# Editing an antibody Fv against a Rhodococcus methyl-accepting chemotaxis protein

The surface covered by this antibody Fv was a mostly helical face of a methyl-accepting chemotaxis protein from Rhodococcus, together with an adjoining loop. It mixed charged and amide side chains with small hydrophobic patches.

Target sequence, possibly one domain of the protein: MRGGVEGDFGRAAQQIGSAAVSAQLSLQVFADGRNTTAATDTALSDMLEEVDQAVSATADREVDTPDQGTLRAEVLQAANTVTGQIIRGRDIVAGVGEQTELTAVAAELGRTGTELLDLGDRLEAAG

Starting design: VH: QVQLVQSGAEVKKPGASVKVSCKAFGYTFTKYFMHWVRQAPGQGLEWVGWIFIKDGIANYAQKFQGRVTMTRDTSISTAYMELSRLRSDDTAVYYCARSTDLISNMDIWGQGTMVTVSS VL: DIQMTQSPSSVSASVGDRVTIACRASESISSNLNWYQQRPGKAPQLLIYAASSLQSGVPSRFSGSGSGTDFTLTINSLQPEDFATYYCQQDSSYPYTFGGGTKLEIK

All structures and binding outcomes described here were computed, not measured. Binder residues are labelled heavy or light, and numbering runs sequentially along each chain rather than following an antibody scheme. Each step was made on the running best, initially the starting design.

## Step 1: heavy p.Asp55Tyr

After heavy p.Asp55Tyr, the binder was predicted to hold the target far more loosely than the running best did. Heavy Asp55, in CDR-H2, had formed a salt bridge with target Arg72. The variant could not be placed reliably, but trading a compact carboxylate for a bulky neutral ring presumably cost that charge pairing. Aspartate stayed.

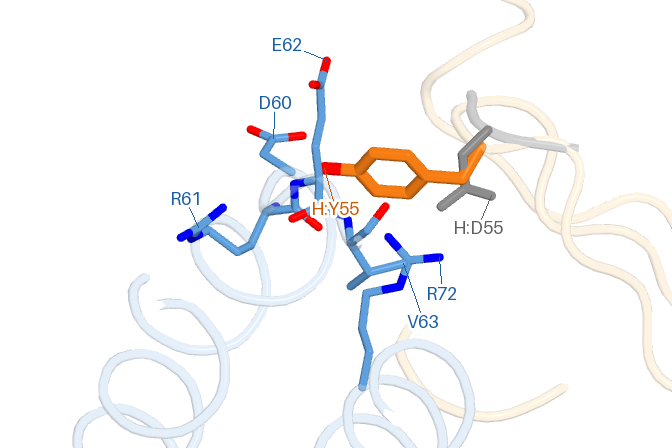
Heavy p.Asp55Tyr is laid onto the earlier pose near target Asp60, Glu62 and Arg72, with the old side chain gray, the new one orange and target residues blue. Here and below, any dashes link polar atoms that lie close in one sampled model; some don't hold up in repeat predictions, and the text doesn't count them.

## Step 2: light p.Tyr96Val

With light p.Tyr96Val in place, the modelled binder plausibly bound worse. Light Tyr96, in CDR-L3, had hydrogen-bonded to target Gln77. No dependable structure emerged for the variant, though valine has neither the reach nor the hydroxyl to make that bond. The edit was dropped.

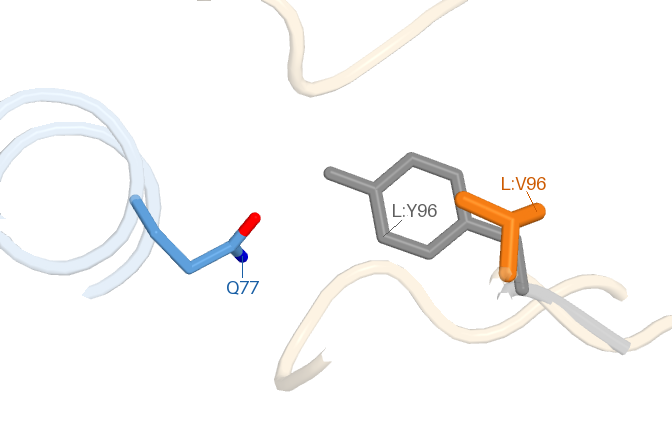
Light p.Tyr96Val is overlaid on the earlier pose beside target Gln77.

## Step 3: heavy p.Phe52Arg

Per the model, heavy p.Phe52Arg probably lowered affinity sharply. The ring of heavy Phe52, in CDR-H2, had rested against target Ala59 and Arg72. The variant's placement was uncertain, but arginine likely sacrificed that packing while bringing a positive charge near target Arg72. Phenylalanine was retained.

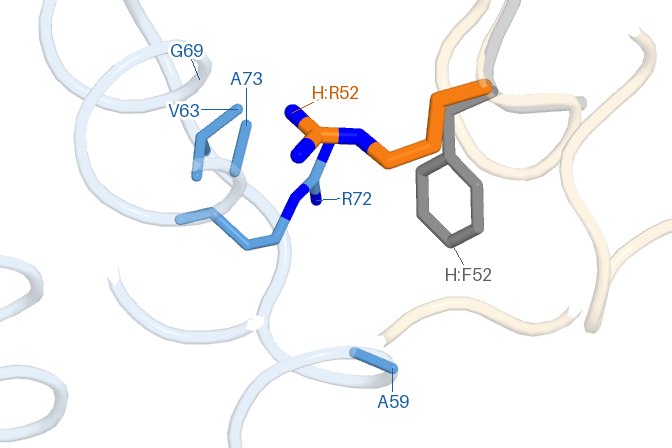
Heavy p.Phe52Arg is superimposed on the earlier pose among target Ala59, Val63 and Arg72.

## Step 4: light p.Asp91Lys

Light p.Asp91Lys left the predicted grip about as tight as that of the running best. This CDR-L3 position hydrogen-bonded to target Gln77 through its backbone both before and after, which may explain why it tolerated a charge reversal. Lysine also leaned on target Asn80 without evident benefit, and it was not carried forward.

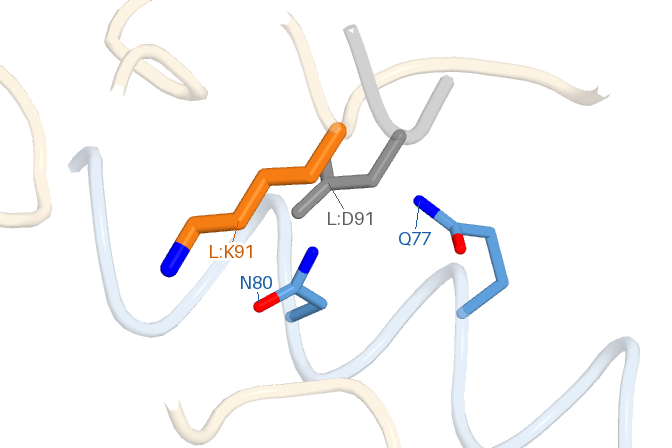
Light p.Asp91Lys is shown with target Gln77 and Asn80.

## Step 5: heavy p.Asp101Pro

With heavy p.Asp101Pro, the binder plausibly bound better, according to the prediction. Heavy Asp101, in CDR-H3, had sat close to the similarly negative target Asp52. Proline instead packed against target Ala59, and heavy Leu102 settled against target Asp52, although heavy Lys54 lost its packing with target Glu62. Relief of charge repulsion, helped by a nonpolar contact, was the likely reason. This variant became the running best.

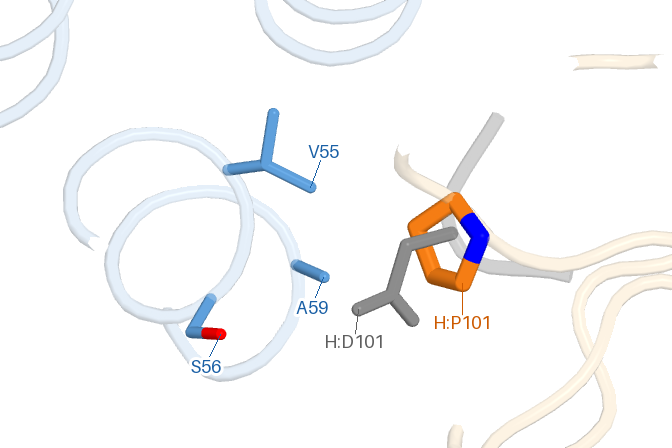
Heavy p.Asp101Pro appears beside target Val55, Ser56 and Ala59.

## Step 6: light p.Ser30Asn

The computation indicated that light p.Ser30Asn probably cut affinity by a large margin. Light Ser30, in CDR-L1, had hydrogen-bonded to target Gln85 and Glu108. The variant yielded no trustworthy pose, so it is only an inference that the longer amide fitted poorly where a small hydroxyl had served. Serine stayed.

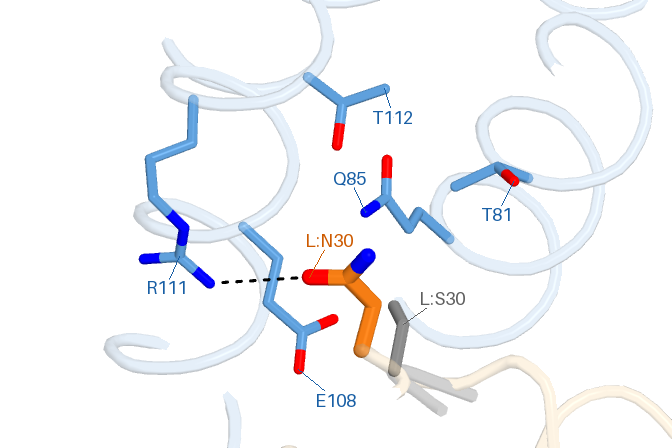
Light p.Ser30Asn is drawn with target residues including Thr81, Gln85 and Glu108.

## Step 7: heavy p.Ile103Gly

After heavy p.Ile103Gly, the binder was expected to hold on more loosely. In the running best, heavy Ile103 of CDR-H3 lay against target Thr83, whereas glycine only grazed target Asn80. Heavy Leu102 also left target Asp52 for target Ala79 and Asn80. Removing the side chain may have cost packing and made the loop more flexible. The edit was set aside.

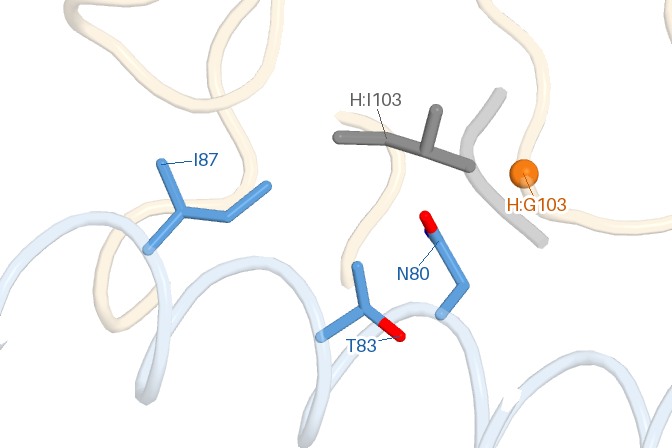
Heavy p.Ile103Gly is shown near target Asn80, Thr83 and Ile87.

## Step 8: light p.Tyr94Pro

Carrying light p.Tyr94Pro, the modelled binder plausibly bound better. Light Tyr94, in CDR-L3, had packed against target Gln77, which proline scarcely reached. Elsewhere, heavy Lys54 gained a salt bridge with target Glu62. The local contacts did not explain the gain, though proline may have steadied the loop or shifted how the Fv sat. The edit joined the running best.

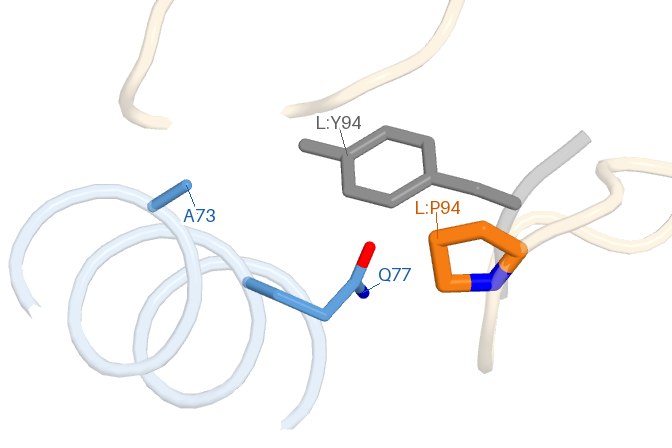
Light p.Tyr94Pro appears with target Ala73 and Gln77.

## Step 9: heavy p.Phe52Ile + light p.Asn32Leu

Per the model, heavy p.Phe52Ile + light p.Asn32Leu probably reduced affinity greatly. Isoleucine gave up the ring's packing with target Ala59 and Arg72, merely brushing target Arg72 and Leu76. In CDR-L1, light Asn32 had hydrogen-bonded to the backbone of target Asn80, while leucine rested on target Thr81 instead.

The bridge from heavy Lys54 to target Glu62 also disappeared, as did the packing of heavy Ile57 with target Pro66 and Gly69. Either edit could have caused the decline, and neither was kept.

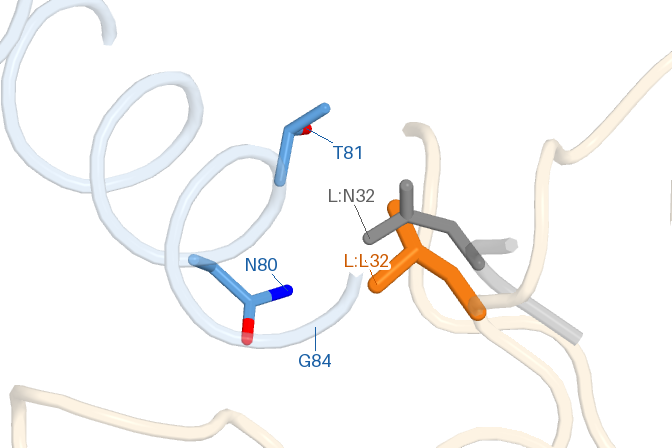
Light p.Asn32Leu is shown beside target Asn80, Thr81 and Gly84.

## Step 10: heavy p.Asp55Gly

After heavy p.Asp55Gly, the computed hold was far looser than that of the running best. Glycine had no side chain to pair with target Arg72, and the complex could not be modelled with confidence. Since both a large and a tiny neutral replacement fared badly, lost charge seemed a better explanation than crowding. Aspartate again stayed.

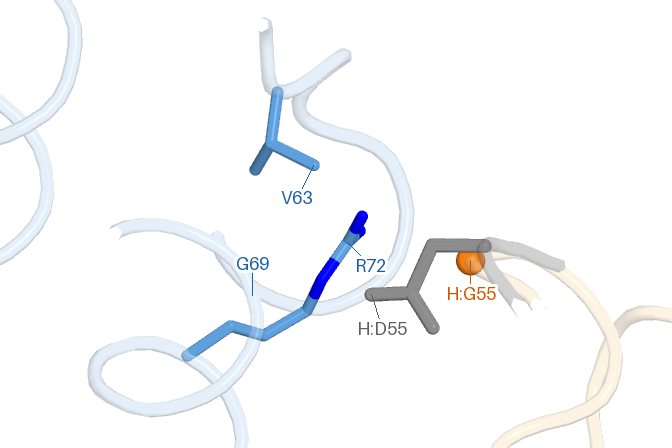
Heavy p.Asp55Gly is laid onto the earlier pose near target Val63, Gly69 and Arg72.

## Step 11: heavy p.Ser104Phe + light p.Ala50Phe

With heavy p.Ser104Phe + light p.Ala50Phe in place, predicted binding was plausibly better. Heavy Ser104, in CDR-H3, had made a backbone hydrogen bond to target Asn80, and phenylalanine spread across target Leu76, Gln77 and Asn80. In CDR-L2, light Ala50 had touched target Ile87, while its replacement also covered target Asn80, Thr83 and Gly84. Broader burial of the helix may have helped, but the shares of the two edits could not be separated. Both were carried forward.

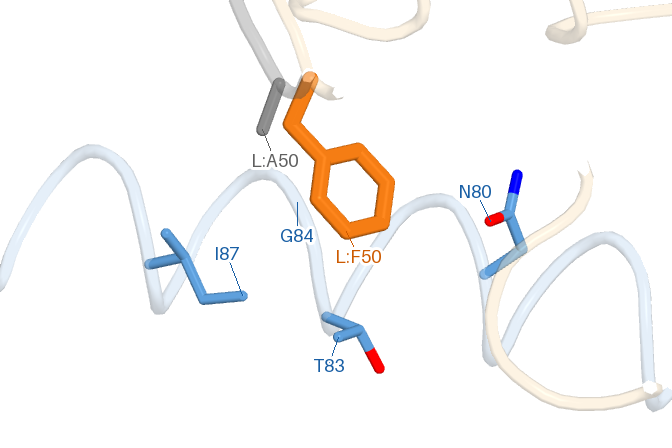
Light p.Ala50Phe is drawn with target Asn80, Thr83, Gly84 and Ile87.

## Step 12: heavy p.Phe104Asn

In the model, heavy p.Phe104Asn probably left affinity about unchanged. The ring's packing shrank to a glancing contact with target Asn80, and heavy Pro101 lost touch with target Val55. Meanwhile, heavy Leu102 reached target Ala79 and light Asn32 gained a hydrogen bond to target Asn80, perhaps compensating. The ring thus appeared dispensable in this setting, but the running best kept it.

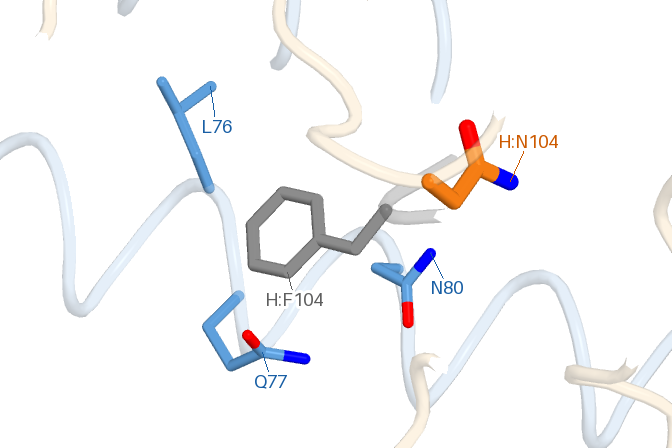
Heavy p.Phe104Asn appears alongside target Leu76, Gln77 and Asn80.

## Step 13: heavy p.Leu102Thr + heavy p.Phe104Tyr

After heavy p.Leu102Thr + heavy p.Phe104Tyr, the binder was predicted to hold on more loosely. Threonine preserved leucine's contact with target Val55. Tyrosine preserved the ring's packing and added hydrogen bonding to the backbone of target Leu76 and Gln77.

However, heavy Lys31 lost its salt bridge with target Asp60, and heavy Pro101 parted from target Val55. These losses may have outweighed the new bonding, though neither CDR-H3 edit could be blamed alone. Both were dropped.

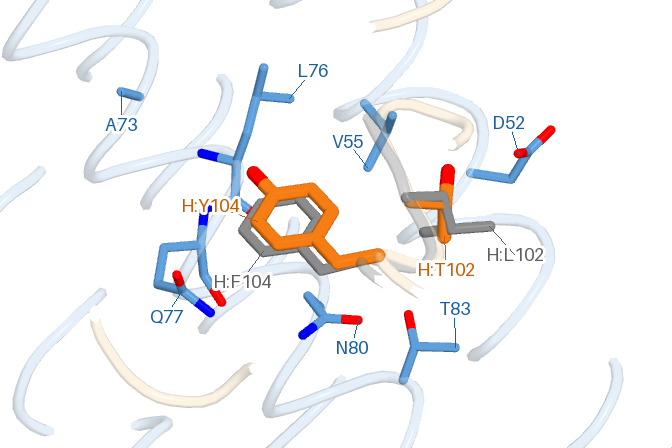
Heavy p.Leu102Thr + heavy p.Phe104Tyr is shown with target residues including Val55, Leu76, Gln77 and Asn80.

## Step 14: heavy p.Phe104Pro

With heavy p.Phe104Pro, the modelled binder plausibly bound far worse. Where phenylalanine had covered the helix, proline made no lasting contact. Heavy Lys31 lost its bridge to target Asp60, heavy Lys54 exchanged packing with that residue for a hydrogen bond to its backbone, and heavy Pro101 left target Val55. Heavy Leu102 and Ile103 picked up contacts with target Asn80.

Because asparagine had been tolerated, proline's constrained backbone and missing amide hydrogen were likelier causes than loss of the aromatic ring. The edit was rejected.

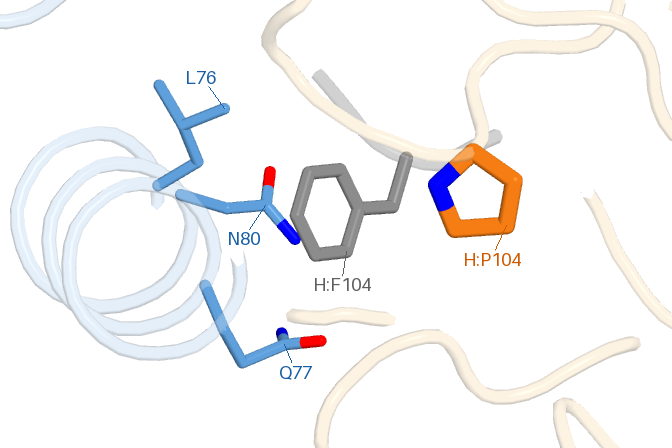
Heavy p.Phe104Pro is drawn near target Leu76, Gln77 and Asn80.

## Step 15: heavy p.Ile103Thr + light p.Phe50Ala

Per the model, heavy p.Ile103Thr + light p.Phe50Ala probably boosted affinity. Heavy Ile103 had by now only skimmed target Asn80, and threonine lightly touched target Asn80 and Thr83. Restoring light Ala50 narrowed that position's packing to target Ile87.

Elsewhere, heavy Leu102 regained target Asp52, while light Ser31 and Ser52 came against target Arg88. The smaller side chains may have let neighbouring loops settle closer, but neither edit was tested alone. Both entered the running best.

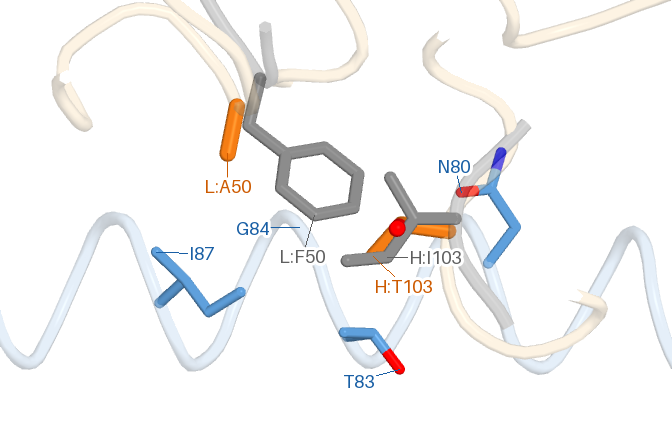
Heavy p.Ile103Thr + light p.Phe50Ala appears with target Asn80, Thr83, Gly84 and Ile87.

## Step 16: heavy p.Asp55Glu

After heavy p.Asp55Glu, the predicted hold was far looser than that of the running best. Glutamate kept the salt bridge with target Arg72 and also packed against it. Yet heavy Lys31 lost its bridge to target Asp60, and heavy Ile57 separated from target Pro66. Charge alone seemed insufficient, as the extra methylene may have displaced the surrounding loops. Aspartate was retained.

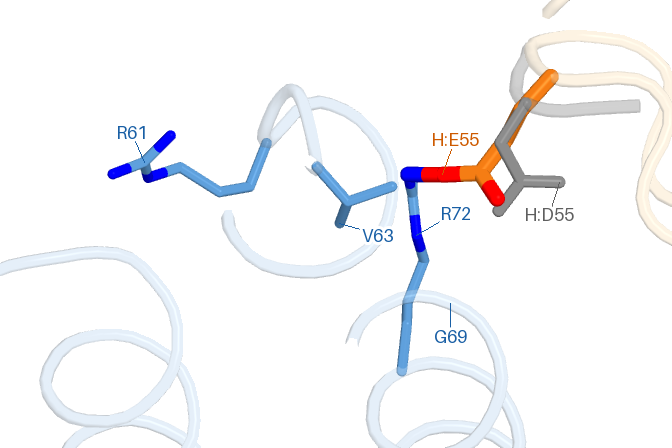
Heavy p.Asp55Glu is shown among target Arg61, Val63, Gly69 and Arg72.

## The overall best design

The design from step 15 ranked highest: VH: QVQLVQSGAEVKKPGASVKVSCKAFGYTFTKYFMHWVRQAPGQGLEWVGWIFIKDGIANYAQKFQGRVTMTRDTSISTAYMELSRLRSDDTAVYYCARSTPLTFNMDIWGQGTMVTVSS VL: DIQMTQSPSSVSASVGDRVTIACRASESISSNLNWYQQRPGKAPQLLIYAASSLQSGVPSRFSGSGSGTDFTLTINSLQPEDFATYYCQQDSSPPYTFGGGTKLEIK

It carried heavy p.Asp101Pro + heavy p.Ile103Thr + heavy p.Ser104Phe + light p.Tyr94Pro. It was predicted to bind far better than the start, with a confidently modelled interface.

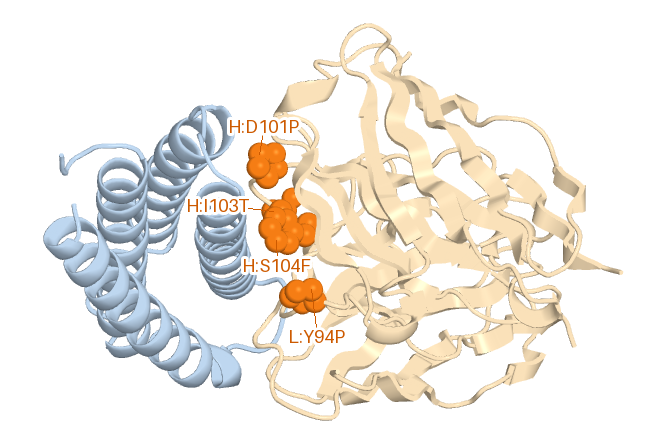
The whole final complex is shown with the target pale blue, the binder pale orange and side chains that differ from the start as orange spheres.

## What this target wants from a binder

Around target Arg72, the predictions favored a short acid at heavy Asp55 and an aromatic ring at heavy Phe52. Nearby, heavy Lys31 and Lys54 paired with target Asp60 and Glu62, although neither lysine was varied. On the light chain, the predictions favored hydroxyls of suitable reach: light Ser30 for target Gln85 and Glu108, and light Tyr96 for target Gln77. Proline was preferred to tyrosine at light position 94.

In CDR-H3, they favored neutral proline over an acid at heavy position 101, near target Asp52. Heavy position 104 accepted phenylalanine or asparagine beside target Asn80, while heavy Thr103 and light Ala50 were supported as a pair.

The predictions argued against lengthening or neutralizing heavy Asp55, putting arginine at heavy position 52, stripping heavy position 103 to glycine, and placing proline at heavy position 104. Extra local contacts did not guarantee a better prediction, so each edit is best judged across the whole interface.